# Nanobody substitutions against a bacterial plasmid stabilization protein

A tryptophan flanked by glutamates is the landmark of this site on the target, a bacterial plasmid stabilization protein. The site is helical, with acidic side chains lying beside a stretch of nonpolar ones.

Target sequence: MKIVWTDEALADIEWIVEQVAEYASPESAYRYLEEFEKIVELASHFPKMGKLGQVKGTRELYPIKGKYRIVYHQPSENILEVITVVMARKLYP

Starting nanobody (VHH): EVQLVESGGGVVQPGGSLRLSCAASGFDIRFYRMYWYRQAAGIERELIASIGIFGIPTYVDSVKGRFTISRDNSENTMYLQMNSLRAEDTGLYYCARPNPDDPGRRNPENVPMAYWGQGTLVTVSS

Predicted complex (target, then binder):
């Protein structure tokens, strides 16, 4: 299944990784990036693994021991689209 | 210590090419969006290009199609390939790293970039 990241989702990851690199460590930033990529890759094989999202038609993954929330949907059977990545406590939408 | 060092500037004829380098130390560029600015005599620094951590570039209209920004994370270095140079491209070229957005440390009114290089001079003249 093809994974598509929206411009918003890419900007979200960019900001998160930058914050982790600055205020924790470069090693943690690399690990966070790997964990985000891994869980989305897994969801591309098991698209219903995410919890049903608050926005109709979306699902949510909780990487980094539940600290973050990845919101995705399937615009088609062959495409998984990541809409945004936020801290899990942050209101979304 | 965070340090950015630009190189590759020089004197070139109109229509010529130059490749600028920005060598970073004290941090890993892999995790930061990186920026090129330029400053012509008598005007403020202007943003000309940026590149995100996934390698996606942005350009201002005046350089789009002529300049190519790139990054080499293994060398901790960013590049600017400048083709079809014009007299108006003359100026001092800087690379920059943004201040990370953090509520405890952010001052949105004062500093969009936290670190700058010393600049490298590009002169386009006949």
């Amino acid at each position: 299944m093809k994974i598509v990241w929206t411009d918003e989702a890419l900007a979200d990851i960019e900001w998160i990784v930058e914050q982790v690199a600055e205020y924790a460590s470069p090693e943690s930033a690399y690990r966070y990036l790997e964990e985000f990529e891994k869980i989305v890759e897994l969801a591309s094989h098991f698209p219903k693994m995410g919890k049903l999202g608050q926005v109709k038609g979306t699902r949510e993954l909780y990487p980094i021991k539940g600290k973050y929330r990845i919101v995705y949907h399937q615009p088609s059977e062959n495409i998984l689209e990541v809409i945004t990545v936020v801290m899990a406590r942050k209101l979304y939408p | 210590e965070v340090q950015l060092v630009e190189s590759g500037g020089g004197v070139v004829q109109p229509g010529g090419s130059l490749r600028l380098s920005c060598a970073a130390s004290g941090f890993d560029i892999r995790f930061y969006r990186m920026y090129w600015y330029r400053q012509a005599a008598g005007i403020e620094r202007e943003l000309i290009a940026s590149i995100g951590i996934f390698g996606i570039p942005t350009y201002v209209d005046s350089v789009k199609g002529r300049f190519t920004i790139s990054r080499d994370n293994s060398e901790n270095t960013m590049y600017l390939q400048m083709n079809s140079l014009r007299a108006e491209d003359t100026g001092l070229y800087y690379c920059a790293r943004p201040n990370p957005d953090d509520p405890g440390r952010r001052n949105p009114e004062n500093v969009p970039m936290a670190y700058w290089g010393q600049g490298t001079l590009v002169t386009v003249s006949s």

Numbering runs sequentially along each chain and follows no antibody scheme. Every structure and effect described here comes from a computed prediction of the interface, not from measurement. Each variant is built on the best design so far, called the reference, and compared with it.

## 1. F31Y and T58D

The binder's Phe31, in CDR1, rests against target Val17, Ala21, Pro26, Ala29 and Tyr30, while Thr58 in CDR2 has no stable partner. Together, the substitutions are predicted to destabilize the complex severely, and neither is kept. No reliable pose emerges. Burying a hydroxyl in that nonpolar patch may be costly, but the added aspartate could also be responsible.

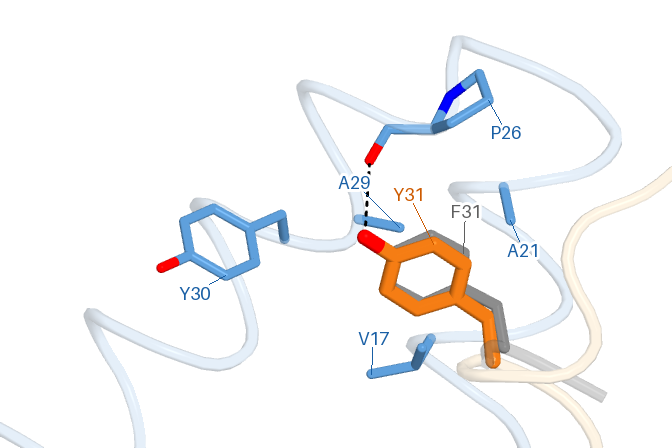
F31Y is shown with the old side chain in gray, the new in orange, and target Val17, Ala21, Pro26, Ala29 and Tyr30 in blue. These views use one predicted model apiece and draw its polar contacts as dashes; the text goes by what most predictions agree on, which may be fewer bonds.

## 2. R33N and D101R

Arg33 in CDR1 forms a salt bridge with target Glu14, and Asp101 in CDR3 grazes target Trp15 and Gln19. This pair is predicted to diminish binding sharply, so the reference stands. The binder can no longer be placed with confidence. Losing the salt bridge is a plausible cause, though the two substitutions cannot be separated.

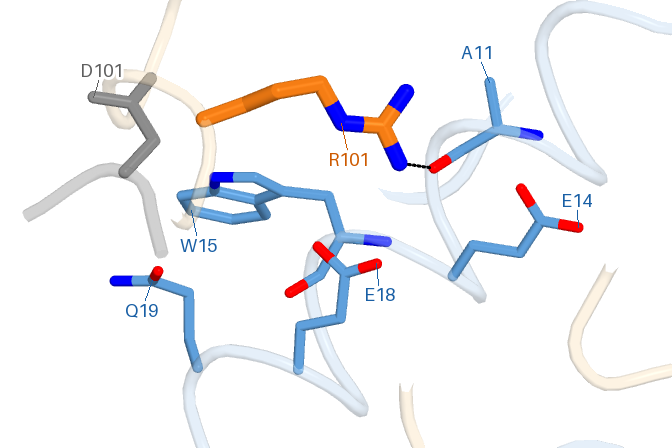
D101R is shown with target Ala11, Glu14, Trp15, Glu18 and Gln19.

## 3. F31L

Leucine replaces the binder's Phe31 ring on the patch around target Val17 and Tyr30. The substitution is predicted to stabilize the complex and is carried forward.

Leu31 touches the same residues. Nearby, binder Asp28 gains a hydrogen bond to target Tyr30, binder Arg30 settles against that ring, and the backbone of binder Arg33 bonds to target Glu18. A smaller hydrophobic side chain probably lets the whole loop sit closer.

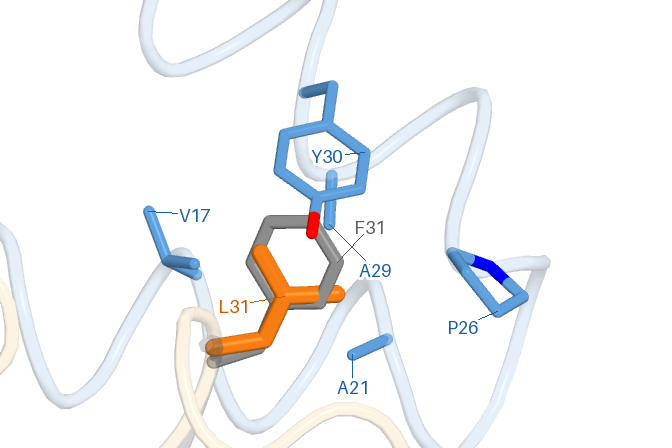
F31L is shown among target Val17, Ala21, Pro26, Ala29 and Tyr30.

## 4. G104S

Gly104 in CDR3 makes no lasting contact with the target. Serine here is predicted to boost binding, and the variant becomes the reference.

Ser104 finds no steady partner either, while binder Arg33 loses its backbone bond to target Glu18 and binder Asp101 stops leaning on target Tyr23. The contacts do not explain the gain, although replacing glycine might restrain the loop.

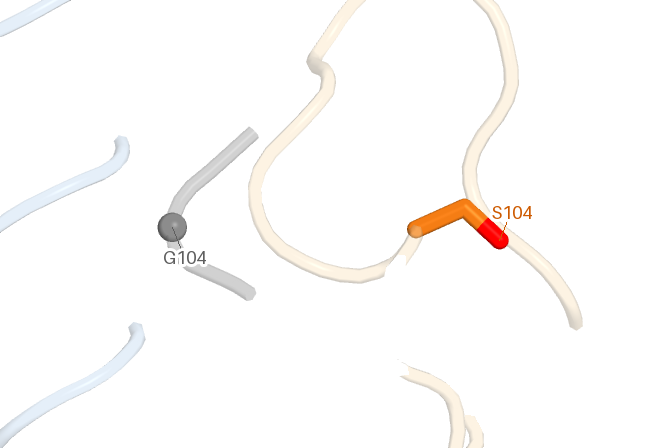
G104S is shown with the old binder laid onto the new pose and no target residue near enough to draw.

## 5. R33Y

Tyrosine replaces binder Arg33, which lies along target Glu14 and pairs with its charge. The change is predicted to destabilize the complex greatly and is dropped.

Tyr33 still touches Glu14, but a hydrogen bond replaces the salt bridge. Despite some new packing nearby, binder Leu31 loses target Val17, and binder Phe54 loses target Trp5 and Glu37. The long, rigid side chain may displace its neighbors, adding to any cost of the lost charge.

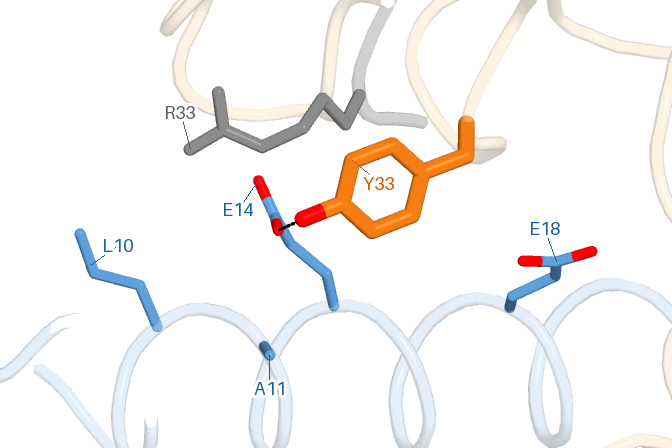
R33Y is shown beside target Leu10, Ala11, Glu14 and Glu18.

## 6. L31F

Binder Leu31, on the patch around target Val17 and Tyr30, returns to phenylalanine, now with Ser104 present. The reversal is predicted to diminish binding, so leucine stays.

The ring covers the same patch, but binder Asp28 loses its hold on target Tyr30, and binder Ile53 parts from target Leu33. This again suggests that extra bulk here costs contacts elsewhere.

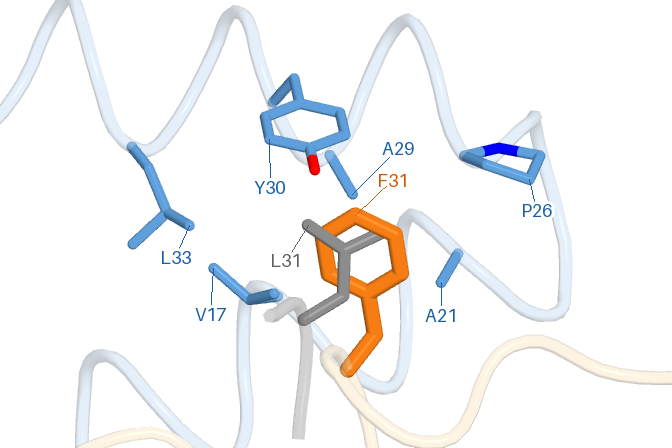
L31F is shown with target Val17, Ala21, Pro26, Ala29, Tyr30 and Leu33.

## 7. Y32F

Tyr32 in CDR1 lies against target Glu18 and hydrogen-bonds to target Glu22. Removing its hydroxyl is predicted to stabilize the complex, and Phe32 enters the reference.

The ring now touches target Glu18 and Ala21. Binder Arg33 regains its backbone bond to Glu18, and binder Pro100 gains contact with Glu18 and a backbone bond to target Trp15. The hydroxyl's hydrogen bond may have been worth less than the cost of shedding water and fitting it in.

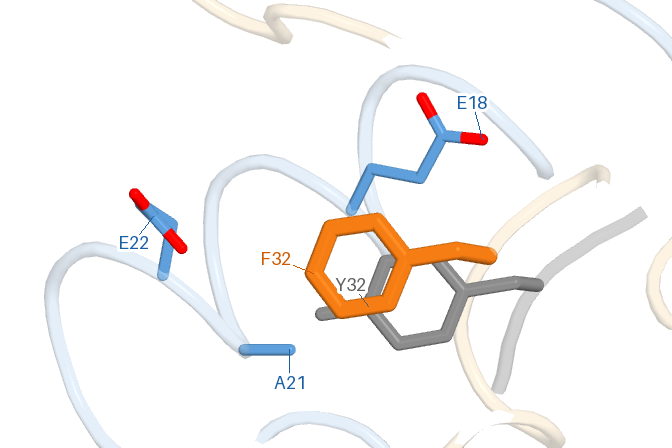
Y32F is shown against target Glu18, Ala21 and Glu22.

## 8. R33H and F54W

Binder Arg33 holds its salt bridge to target Glu14, while Phe54 in CDR2 contacts target Leu10, Ile13, Glu14 and Leu33. Jointly, the substitutions are predicted to boost binding, and both are kept.

His33 hydrogen-bonds to Glu14 and retains the backbone bond to target Glu18. Trp54 keeps the nonpolar partners and adds a hydrogen bond to the backbone of Leu10, while binder Arg106 reaches target Ala11 and Asp12. The indole offers a donor that phenylalanine lacks, and histidine may fit where tyrosine is too long, but neither can be credited alone.

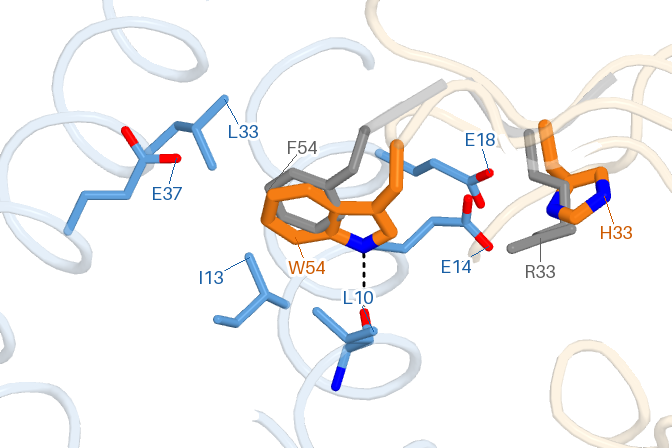
F54W and R33H are shown with target Leu10, Ile13, Glu14, Glu18, Leu33 and Glu37.

## 9. R105V

Arg105 in CDR3 forms salt bridges with target Glu14 and Glu18 and lies on target Trp15. Valine is predicted to diminish binding and is not adopted.

Val105 only brushes Trp15, and binder Arg106 loses its packing against target Ala11 and Asp12. This acidic surface probably favors both the reach and the charge of arginine.

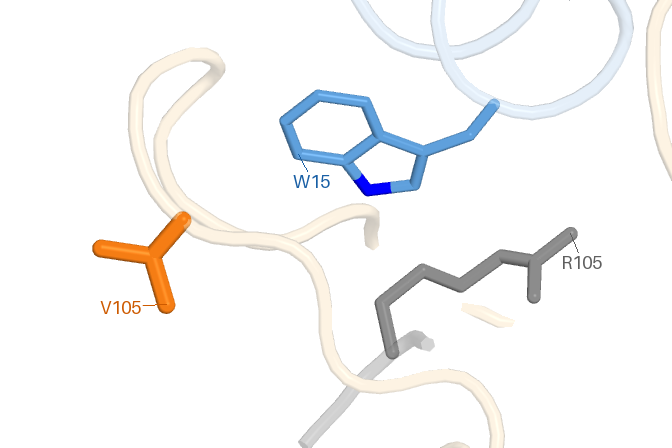
R105V is shown near target Trp15, with the old binder laid onto the new pose.

## 10. F32Y

A hydroxyl returns to binder Phe32, which touches target Glu18, Ala21 and Glu22. The predicted effect is to destabilize the complex, and the reference keeps phenylalanine.

The hydrogen bond to Glu22 reappears and binder Arg106 pairs with target Glu8, but binder Arg105 loses its bridge to target Glu14, and binder Pro100 loses target Gln19. As in variant 7, accommodating the hydroxyl seems to cost more than its bond repays.

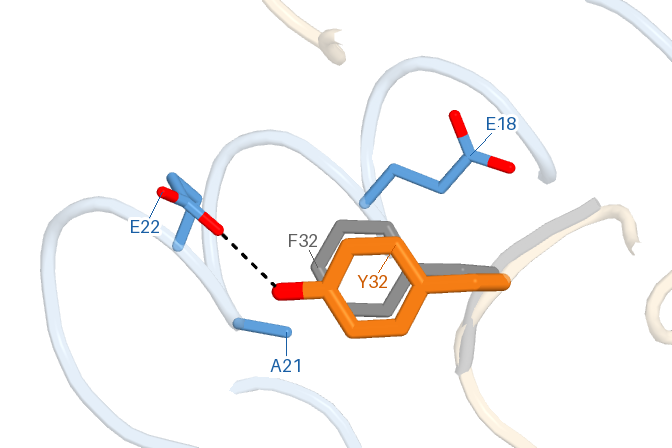
F32Y is shown beside target Glu18, Ala21 and Glu22.

## 11. L31H

Histidine replaces binder Leu31 among target Val17, Ala21, Pro26, Ala29 and Tyr30. It is predicted to diminish binding greatly and is set aside.

His31 no longer touches target Tyr30, nor do binder Asp28 and Arg30. New CDR3 contacts with target Asp12 and Gln19 do not compensate. A polar ring probably suits this greasy patch poorly.

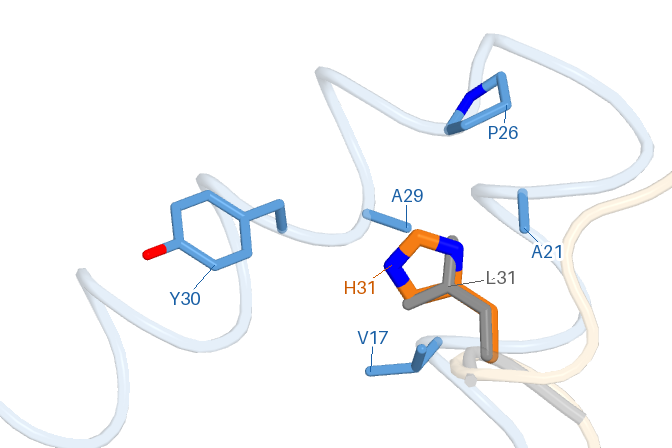
L31H is shown among target Val17, Ala21, Pro26, Ala29 and Tyr30.

## 12. P100Y

Pro100 in CDR3 nestles against target Glu18, Gln19 and Glu22, and its backbone hydrogen-bonds to target Trp15. Tyrosine is predicted to destabilize the complex strongly, so proline remains.

Tyr100 touches only Trp15, without the hydrogen bond. Proline's compact ring likely both fits the helix surface and holds the loop in shape.

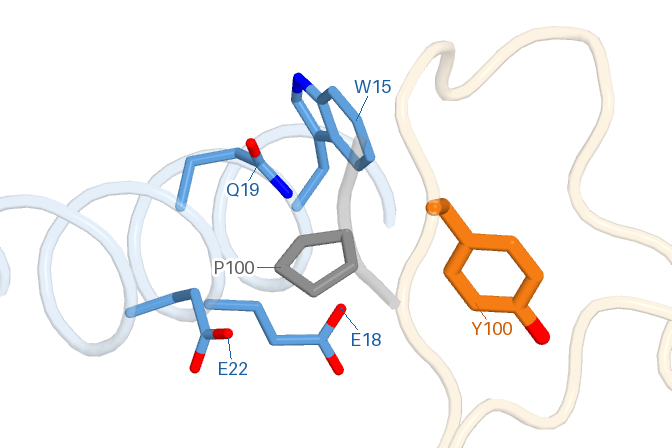
P100Y is shown with target Trp15, Glu18, Gln19 and Glu22.

## 13. I53K and D101Y

Ile53 in CDR2 contacts target Glu14 and Val17, and binder Asp101 now hydrogen-bonds to target Tyr23. In combination, the substitutions are predicted to diminish binding steeply, and both are discarded.

Lys53 keeps isoleucine's partners and adds target Leu33. Tyr101 leaves Tyr23 and merely skims target Trp15 and Glu18, while binder Pro100 and Arg106 also lose contacts. Either a disturbed CDR3 or a charge beside nonpolar residues could be the cause.

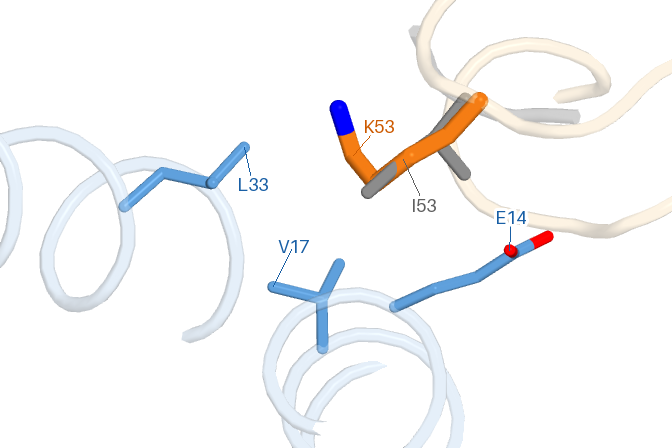
I53K is shown against target Glu14, Val17 and Leu33.

## 14. I53R

Binder Ile53, resting on target Glu14 and Val17, now changes alone. Arginine is predicted to destabilize the complex, leaving the reference as it is.

Arg53 keeps the backbone bond to Glu14 but trades Val17 for target Leu33, which binder Trp54 no longer touches. Despite the nearby acid, this position appears to prefer a compact hydrophobic group.

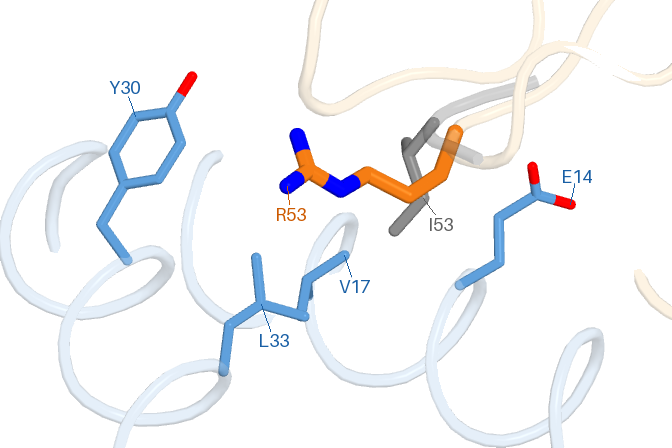
I53R is shown with target Glu14, Val17, Tyr30 and Leu33.

## 15. R97Y

Arg97 in CDR3 makes a salt bridge with target Glu22. Exchanging it for tyrosine is predicted to diminish binding severely, so arginine is retained.

The modelled pose is too uncertain to read. The charge pair may anchor this edge of the interface, though tyrosine could also distort the base of the loop.

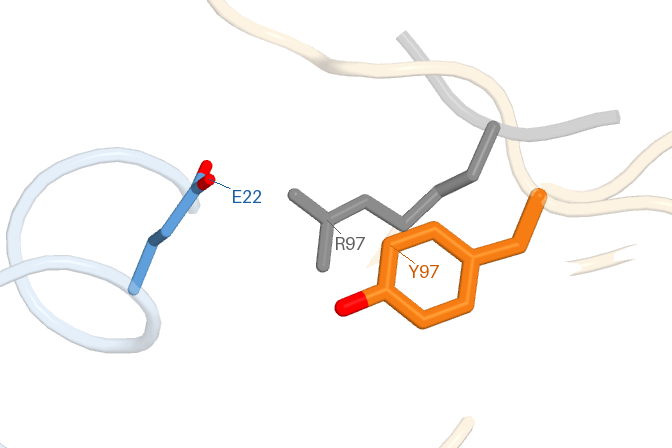
R97Y is shown beside target Glu22.

## 16. W54V

Binder Trp54 covers target Leu10, Ile13 and Leu33 and hydrogen-bonds to the Leu10 backbone. Valine is predicted to destabilize the complex heavily and is not kept.

No dependable arrangement of the two chains results. Valine is presumably too short to span a surface that either aromatic residue reaches.

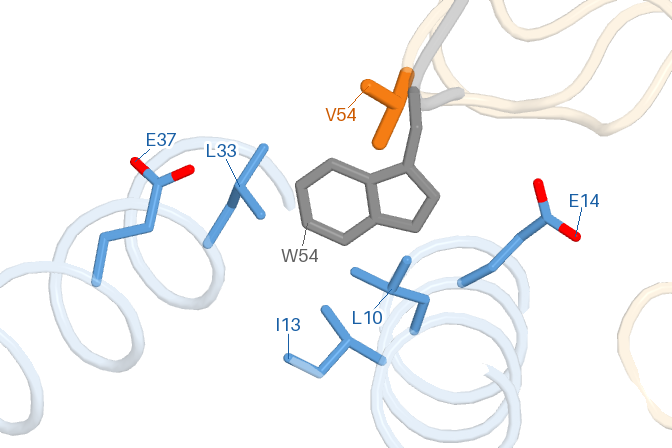
W54V is shown with target Leu10, Ile13, Glu14, Leu33 and Glu37, with the variant laid onto the earlier design's pose.

## The resulting design

The best design overall is variant 8, carrying F31L, Y32F, R33H, F54W and G104S. Together, these substitutions are predicted to boost binding greatly over the start.

Final sequence: EVQLVESGGGVVQPGGSLRLSCAASGFDIRLFHMYWYRQAAGIERELIASIGIWGIPTYVDSVKGRFTISRDNSENTMYLQMNSLRAEDTGLYYCARPNPDDPSRRNPENVPMAYWGQGTLVTVSS

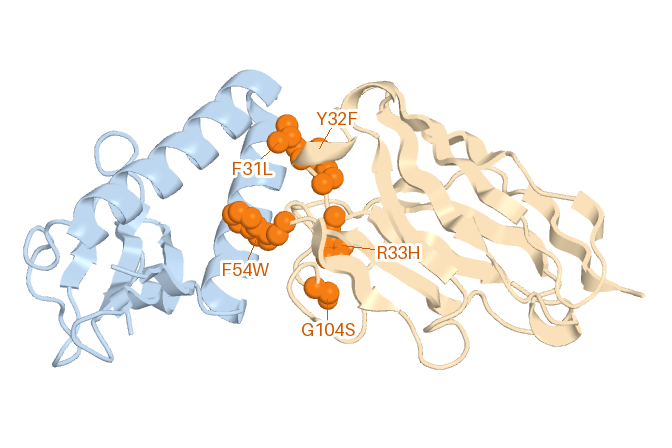
The whole final complex is shown with the target in pale blue, the binder in pale orange, and the side chains that differ from the start as orange spheres.

## What this target wants from a binder

On the target's nonpolar surface, the predictions favor hydrophobic side chains of matched size. These are leucine at binder position 31 beside target Tyr30, isoleucine at 53 against target Val17, and a large aromatic at 54 over target Leu10, Ile13 and Leu33. Binder Trp54 is favored together with His33, which hydrogen-bonds to target Glu14, but their separate contributions are unknown.

Along the acidic helix, the predictions favor binder Arg97 opposite target Glu22 and binder Arg105 opposite target Glu14 and Glu18, with the binder's Phe32 and Pro100 fitted closely against the helix. Serine is preferred to glycine at binder position 104, without a steady contact to explain why.

The binder substitutions to avoid are a bulkier or polar ring at 31, tyrosine at 32, 33 or 100, a long cation at 53, a small side chain at 54, and loss of Arg97 or Arg105. A side chain that keeps its own contacts, or even adds a hydrogen bond, can still diminish predicted binding when its neighbors lose theirs.